The target is an AAA family ATPase from Eubacteriales.

Target sequence: MGTGRIVLISGPCGSGKTTVSRMLAESGDSPLAVHIHTDDFYQYIRRGYIPPWREDSGDQNETVVRAAAACGEQYALGEYEVYVDGVVGPWFLGPWKRLTEKGLDLRYVVLRPGLEATVDRAMGRDQQEESPLKEENVRQMWEMFSSLGGYEAFALDTTEQTAAESARLIRERIRAGLHGMDGRC

Starting binder sequence: SEERKELEEDLEFLIYFLRMARIQLPWRMEEVAEAGHETESDRKQIEKVRKNIVSLIKKIIKVKEKLAQ

Structure prediction before any mutation:
């Protein structure tokens, strides 16, 4: 009895993570695939919503991440290939890493186009990836992802790629056994 | 006013990024500790985060001064 693979696709706003995740989920060899856009989980909060960037949002953000991870876990147990997009730097991988302790195959990808390409894409109003931000905020978010420490091998420079090209590259790398999180728990 | 609302939003995001930098700094230091050594690249990245914290604090002070007018 097998489980599906969970592919966590992250990056700053303007990186294309939502579009690439959707493309991966809508294509490929597996007959069962889902795309989880983690920001959607905030929409279910009908009272007590706090914008995720607010200082007092920490408990809410933790609850939302745990809910998204549990959702991904359930689909993986159902043998779905799971493509998750979210703003998850290595410092926030904890809830996701716990899935590998349960024997699930977790892959981690960071889409990191060059700074100016990222800014240009974010300012082009890609409504499917993240909330609109001022240019200076996009630059700050990019800086958060500018160096990933021991996770640098998980970053892909997608400066010169379309979303379709990035999706194909990710599929090739995953098929090659790359981006695995099993040795980093 | 519209200018005040923009300044208040600017302040919220500056505080958010300061909080993120304060999370990242100890995370980077723990990565070095777990590795058992600090490379030149590690040192430069830690210093970059420290400088960003200082820069964000300075920007926060300036925005708060404008809001106090």
């Amino acid at each position: 009895m097998g489980t599906g693979r969970i592919v966590l696709i992250s990056g700053p706003c303007g990186s294309g993570k939502t579009t690439v995740s959707r493309m991966l989920a809508e294509s490929g060899d597996s007959p069962l695939a889902v795309h989880i856009h983690t920001d959607d989980f905030y929409q279910y909060i009908r009272r007590g919503y706090i914008p995720p960037w607010r200082e007092d949002s920490g408990d809410q953000n933790e609850t939302v991440v745990r809910a998204a991870a549990a959702c991904g876990e359930q689909y993986a147990l159902g043998e779905y290939e799971v493509y998750v997009d979210g703003v998850v730097g290595p410092w926030f991988l904890g809830p996701w890493k716990r899935l590998t302790e349960k024997g699930l195959d977790l892959r981690y990808v960071v889409l990191r186009p060059g700074l100016e390409a990222t800014v240009d894409r974010a300012m082009g109003r890609d409504q499917q990836e993240e909330s609109p931000l001022k240019e200076e905020n996009v630059r700050q978010m990019w800086e958060m992802f500018s160096s990933l420490g021991g996770y640098e091998a998980f970053a892909l420079d997608t400066t010169e790629q379309t979303a379709a090209e990035s999706a194909r590259l990710i599929r090739e790398r995953i098929r090659a056994g790359l981006h695995g999180m099993d040795g980093r728990c | 006013s519209e200018e005040r609302k923009e300044l208040e939003e600017d302040l919220e995001f500056l505080i958010y990024f300061l909080r993120m930098a304060r999370i990242q700094l100890p995370w980077r230091m723990e990565e070095v500790a777990e590795a058992g050594h600090e490379t030149e690249s590690d040192r430069k990245q830690i210093e970059k985060v420290r400088k960003n914290i200082v820069s964000l604090i300075k920007k926060i002070i300036k925005v708060k001064e404008k809001l106090a007018q």

All structures here, and the effect of every binder mutation, are inferred from computer predictions rather than measured.

The first step is M29->R, after which the complex is predicted to stay about as stable as before. Position 29 lies on helix 1 of the binder, and neither methionine nor arginine keeps a contact with the target there. A salt bridge appears between binder E12 and target R54 without evident benefit. The starting sequence remains the working design.

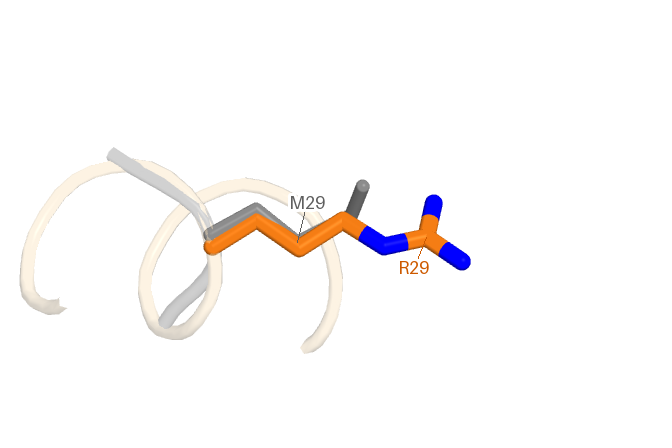
M29->R, with the old side chain in gray and the new one in orange; target residues, blue in close-ups, are too distant to be drawn here. These views use one predicted model apiece and draw its polar contacts as dashes; a bond that most other predictions lack is treated as absent in the text.

A33->V probably leaves the binder holding the target about as tightly, according to the prediction. This helix 1 position makes no lasting contact with either side chain, so the extra bulk of valine seems to have nothing on the target to rest against. A33 stays.

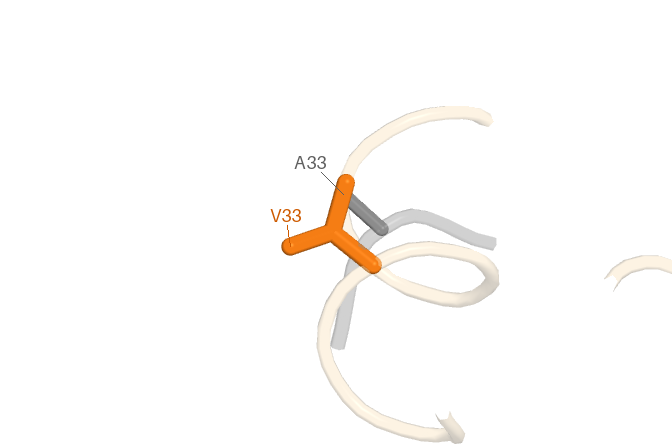
A33->V, with no target residue near enough to show.

With Q24->M, the modelled association of binder and target seems to improve. Q24, on helix 1, lies against target W91, and methionine keeps that contact while also reaching target M144. A flexible nonpolar chain plausibly suits these two hydrophobic partners. Other contacts shift too: binder R28 moves from target S147 to G149, binder Q45 gains a hydrogen bond to the G149 backbone, and binder E12 pairs with target R54. M24 enters the working design.

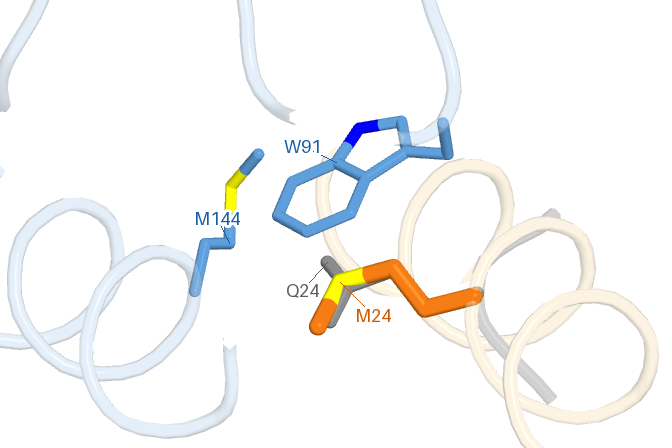
Q24->M beside target W91 and M144.

Owing to E31->M, the complex is predicted to weaken. E31, on helix 1, hydrogen-bonds to the backbone of target G150, whereas methionine only grazes target Y151. Binder R28 and Q45 also lose their contacts with target G149, and R28 returns to target S147. The carboxylate may help hold the binder against this loop, where glycines leave the backbone accessible to polar groups. E31 is retained.

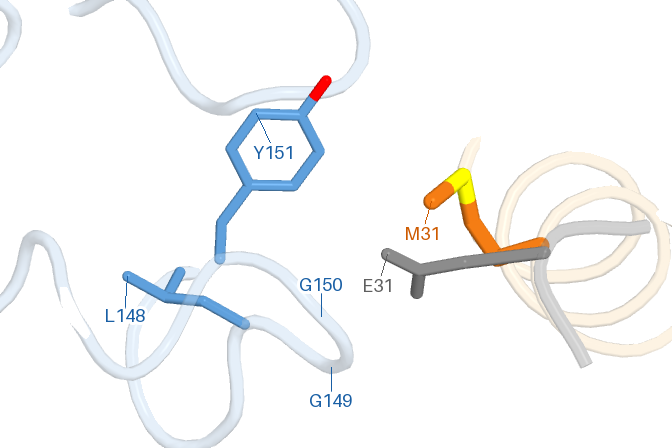
E31->M and the target loop from L148 to Y151.

Y16->I + E34->H probably leaves the binder attached far less tightly in the model. Both positions are on helix 1. Isoleucine still meets target W53, as tyrosine does, but binder F13 loses its own contact with W53 and binder E12 lets go of target R54. Position 34 has no steady partner before or after. A branched aliphatic chain may be a poor substitute for a flat ring against tryptophan, although this step does not separate the two mutations. Neither is kept.

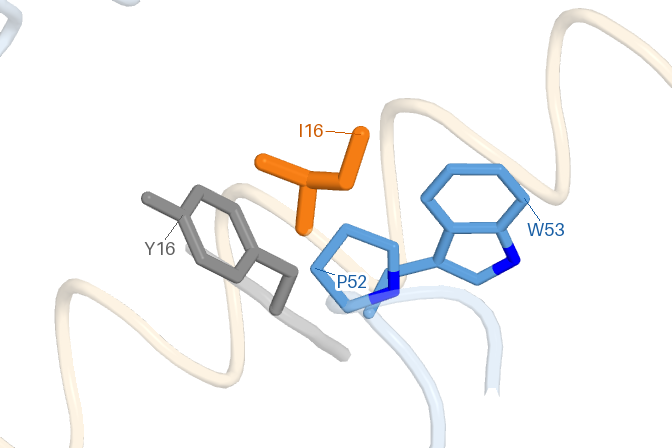
Y16->I beside target P52 and W53.

With R50->M, the predicted association seems to hold. This helix 2 position does not engage the target as arginine or as methionine. The salt bridge from binder E12 to target R54 disappears at no clear cost, which suggests that it contributes little. The working design keeps R50.

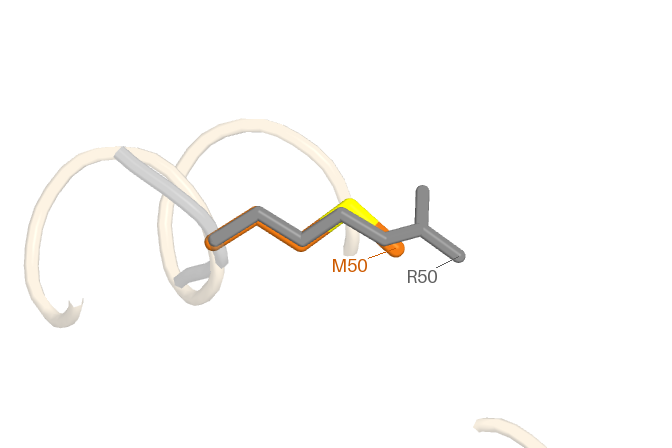
R50->M, with no target residue within drawing distance.

After E34->N, the computed complex stays essentially as it was. Neither the acid nor the shorter, neutral amide makes a persistent contact from this spot on helix 1, so the charge appears dispensable for the interface. The mutation is not carried forward.

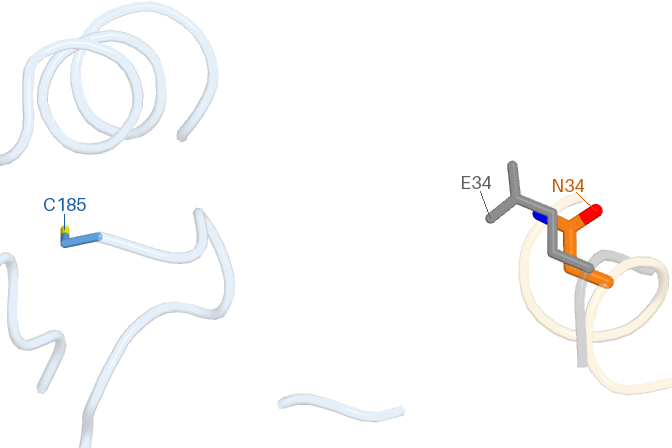
E34->N, shown with target C185.

E6->S + E31->L is expected to leave the binder gripping the target much less tightly. Near the start of helix 1, the salt bridge from E6 to target K134 becomes a serine hydrogen bond. Further along, leucine cannot replace the bond from E31 to the target G150 backbone, and binder R28 and Q45 again release target G149. The resemblance to E31->M suggests that a nonpolar residue fits poorly at 31, but the share of each mutation is unknown. Both are dropped.

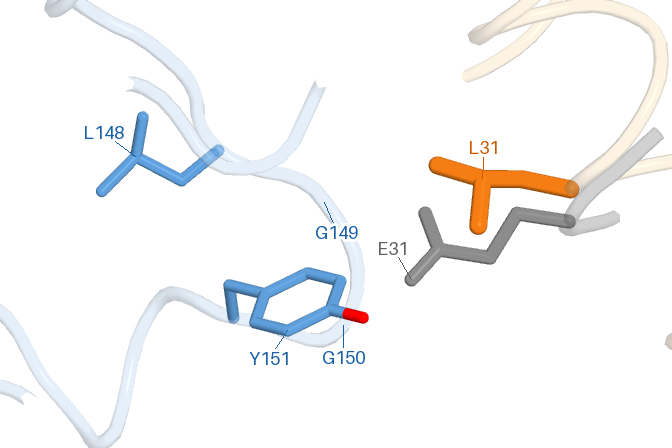
E31->L with target L148, G149, G150 and Y151.

With L56->T, the predicted association seems to deteriorate sharply. L56, on helix 2, only brushes target Q140, and the threonine variant cannot be placed reliably on the target. So light a contact does not explain so large a loss. One possibility is that leucine supports the packing of the binder's own helices, a job less suited to a small, polar, beta-branched residue. L56 stays.

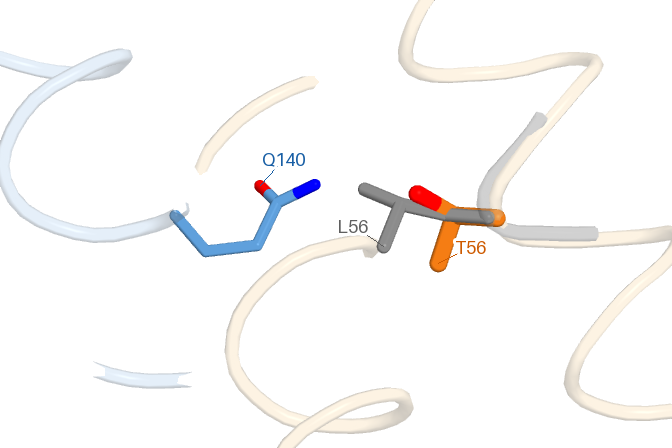
L56->T near target Q140, with the variant overlaid on the earlier design's pose.

Owing to R28->L, the modelled complex strengthens. On helix 1, R28 rests against target G149, while leucine sits in light contact with target S147 and G149. The bond from binder E31 to target G150 and the bridge from binder E12 to target R54 both drop out, so the contacts offer no clear reason for the gain. A compact, uncharged side chain may be easier to accommodate beside this loop. L28 joins M24 in the working design.

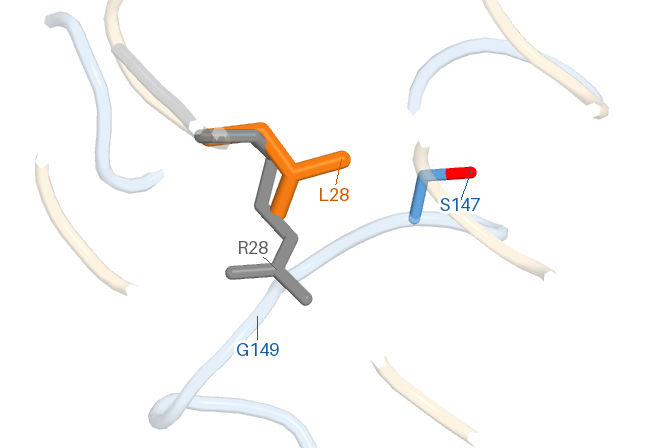
R28->L beside target S147 and G149.

F13->I + K48->Y probably leaves the binder with a far looser predicted hold on the target. In the working design, F13 on helix 1 nestles among target W53, L133 and N137, while K48 on helix 2 lies along target E143 and hydrogen-bonds to target S146. The variant has no dependable binding geometry, so its contacts cannot be read. Losing the aromatic ring, losing the lysine's charged amine, or both could be responsible. Neither mutation is adopted.

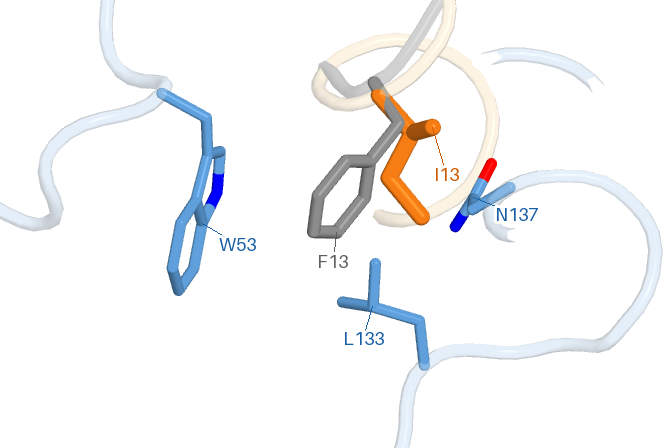
F13->I among target W53, L133 and N137, with the variant superimposed on the earlier design's pose.

With M24->Q + P26->A, the computed association seems to improve. The restored glutamine still touches target W91 and now hydrogen-bonds to the backbone of target M144 and S147. Binder W27, E31 and Q45 gain contacts with target G149, G150 and L148, respectively. Position 26 has no steady target partner, but replacing a proline restores a backbone NH and may make helix 1 more regular.

Methionine is favored over glutamine in the earlier setting of P26 and R28, so either the preference at 24 depends on its neighbors or alanine outweighs a cost there. Both mutations pass into the working design, alongside L28.

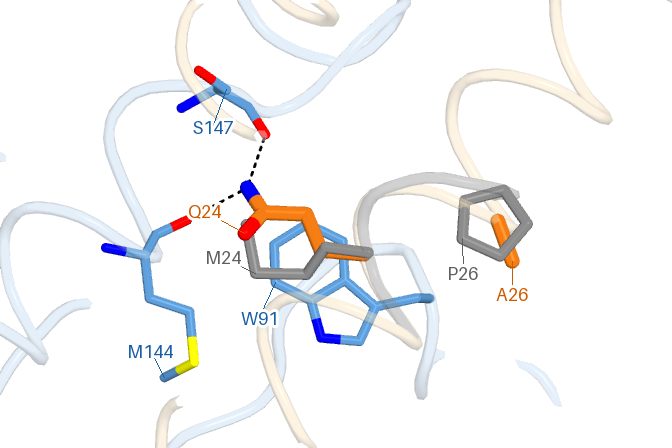
M24->Q + P26->A, shown with target W91, M144 and S147.

Following I23->T, the complex is predicted to remain about as strong. Threonine lies against target W91 and F92 from helix 1, just as isoleucine does. Both are beta-branched, and the threonine methyl group may supply enough nonpolar surface for these rings. The working design retains I23.

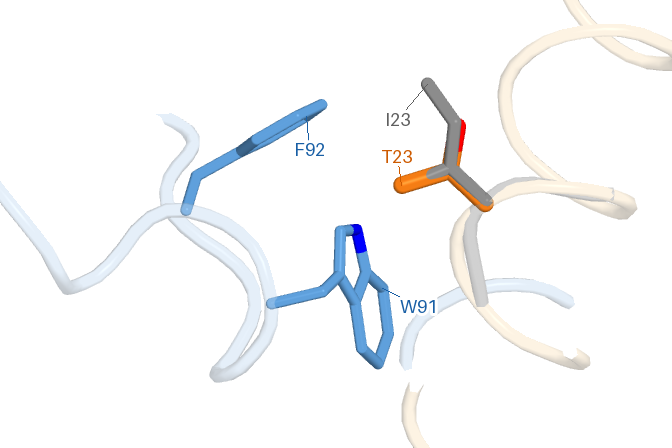
I23->T against target W91 and F92.

In the model, F17->L + W27->F probably leaves the binder less tightly bound. Both mutations shrink helix 1 side chains. F17 spans target N137, Q140 and M141, but leucine reaches only Q140. At 27, phenylalanine keeps target P90, W91 and Y151 while giving up L148 and G149. Binder L56 also loses target Q140. Reduced coverage is a likely cause, though it cannot be assigned to one position. F17 and W27 stay.

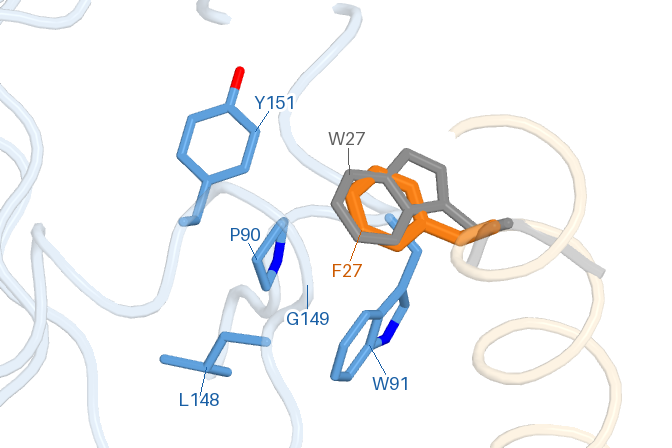
W27->F with target P90, W91, L148, G149 and Y151.

With R19->H + M20->F, the predicted association seems to deteriorate. From the middle of helix 1, R19 hydrogen-bonds to the backbone of target W53 and R54 and lies along E55, and the shorter histidine keeps none of these contacts. M20 touches target F92 and M144, whereas the stiffer phenylalanine meets only F92. Either loss could matter, and both mutations are set aside.

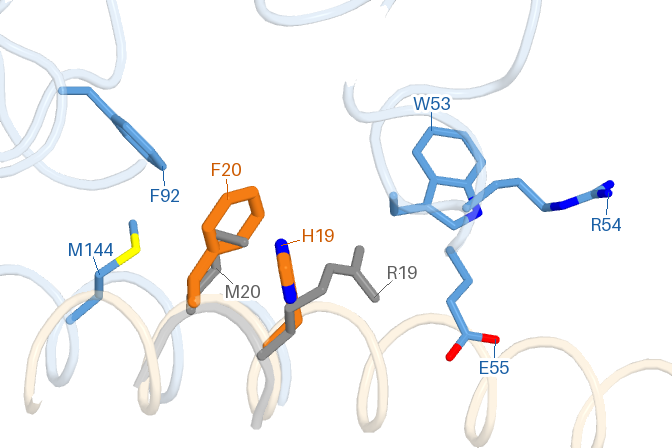
R19->H + M20->F with target W53, R54, E55, F92 and M144.

After E6->K, the modelled complex stays about as firm as before. Reversing this charge on helix 1 removes a salt bridge to target K134 and leaves only a glancing contact. Binder D10 also pairs with K134, which may make the E6 bridge expendable. This tolerance hints that position 31 matters more in the earlier E6->S + E31->L step, although serine is not tested alone. E6 is kept.

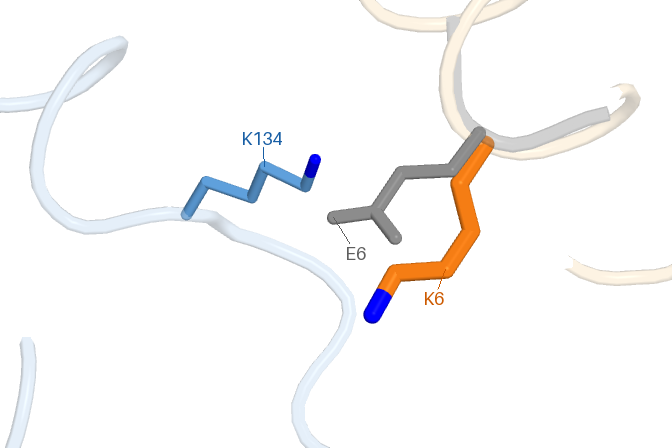
E6->K beside target K134.

The best design overall differs from the start by P26->A + R28->L. It is predicted to bind far better than the starting binder, and its interface is modelled with confidence.

Final binder sequence: SEERKELEEDLEFLIYFLRMARIQLAWLMEEVAEAGHETESDRKQIEKVRKNIVSLIKKIIKVKEKLAQ

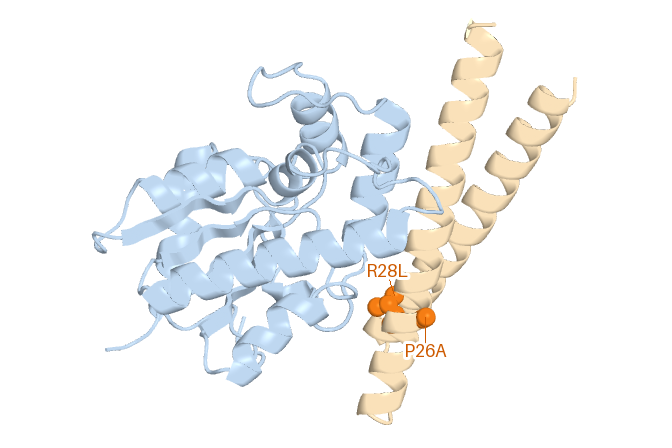
The whole final complex, with the target in pale blue, the binder in pale orange and the changed side chains, A26 and L28, as orange spheres.

The predictions favor a binder whose first helix lays large aromatic and nonpolar side chains across the target. Binder F13 and Y16 meet target W53, binder F17 covers target N137, Q140 and M141, and binder W27 reaches both target W91 and the L148 to Y151 loop. A flexible methionine at binder position 20 spans target F92 and M144, while position 23 accepts isoleucine or threonine.

Around these, the favored polar side chains mostly bond to target backbone: binder R19 to W53 and R54, binder Q24 to M144 and S147, binder E31 to G150, binder Q45 to L148 and G149, and binder K48 to S146. The predictions also prefer leucine at binder positions 28 and 56, and alanine at 26 together with glutamine at 24.

They disfavor nonpolar replacements at binder position 31 and threonine at 56. Smaller side chains at 13, 16, 17, 19 or 27 and aromatic ones at 20 or 48 also look risky, although that evidence comes only from paired mutations. The single mutations tried at 6, 29, 33, 34 and 50 make little predicted difference.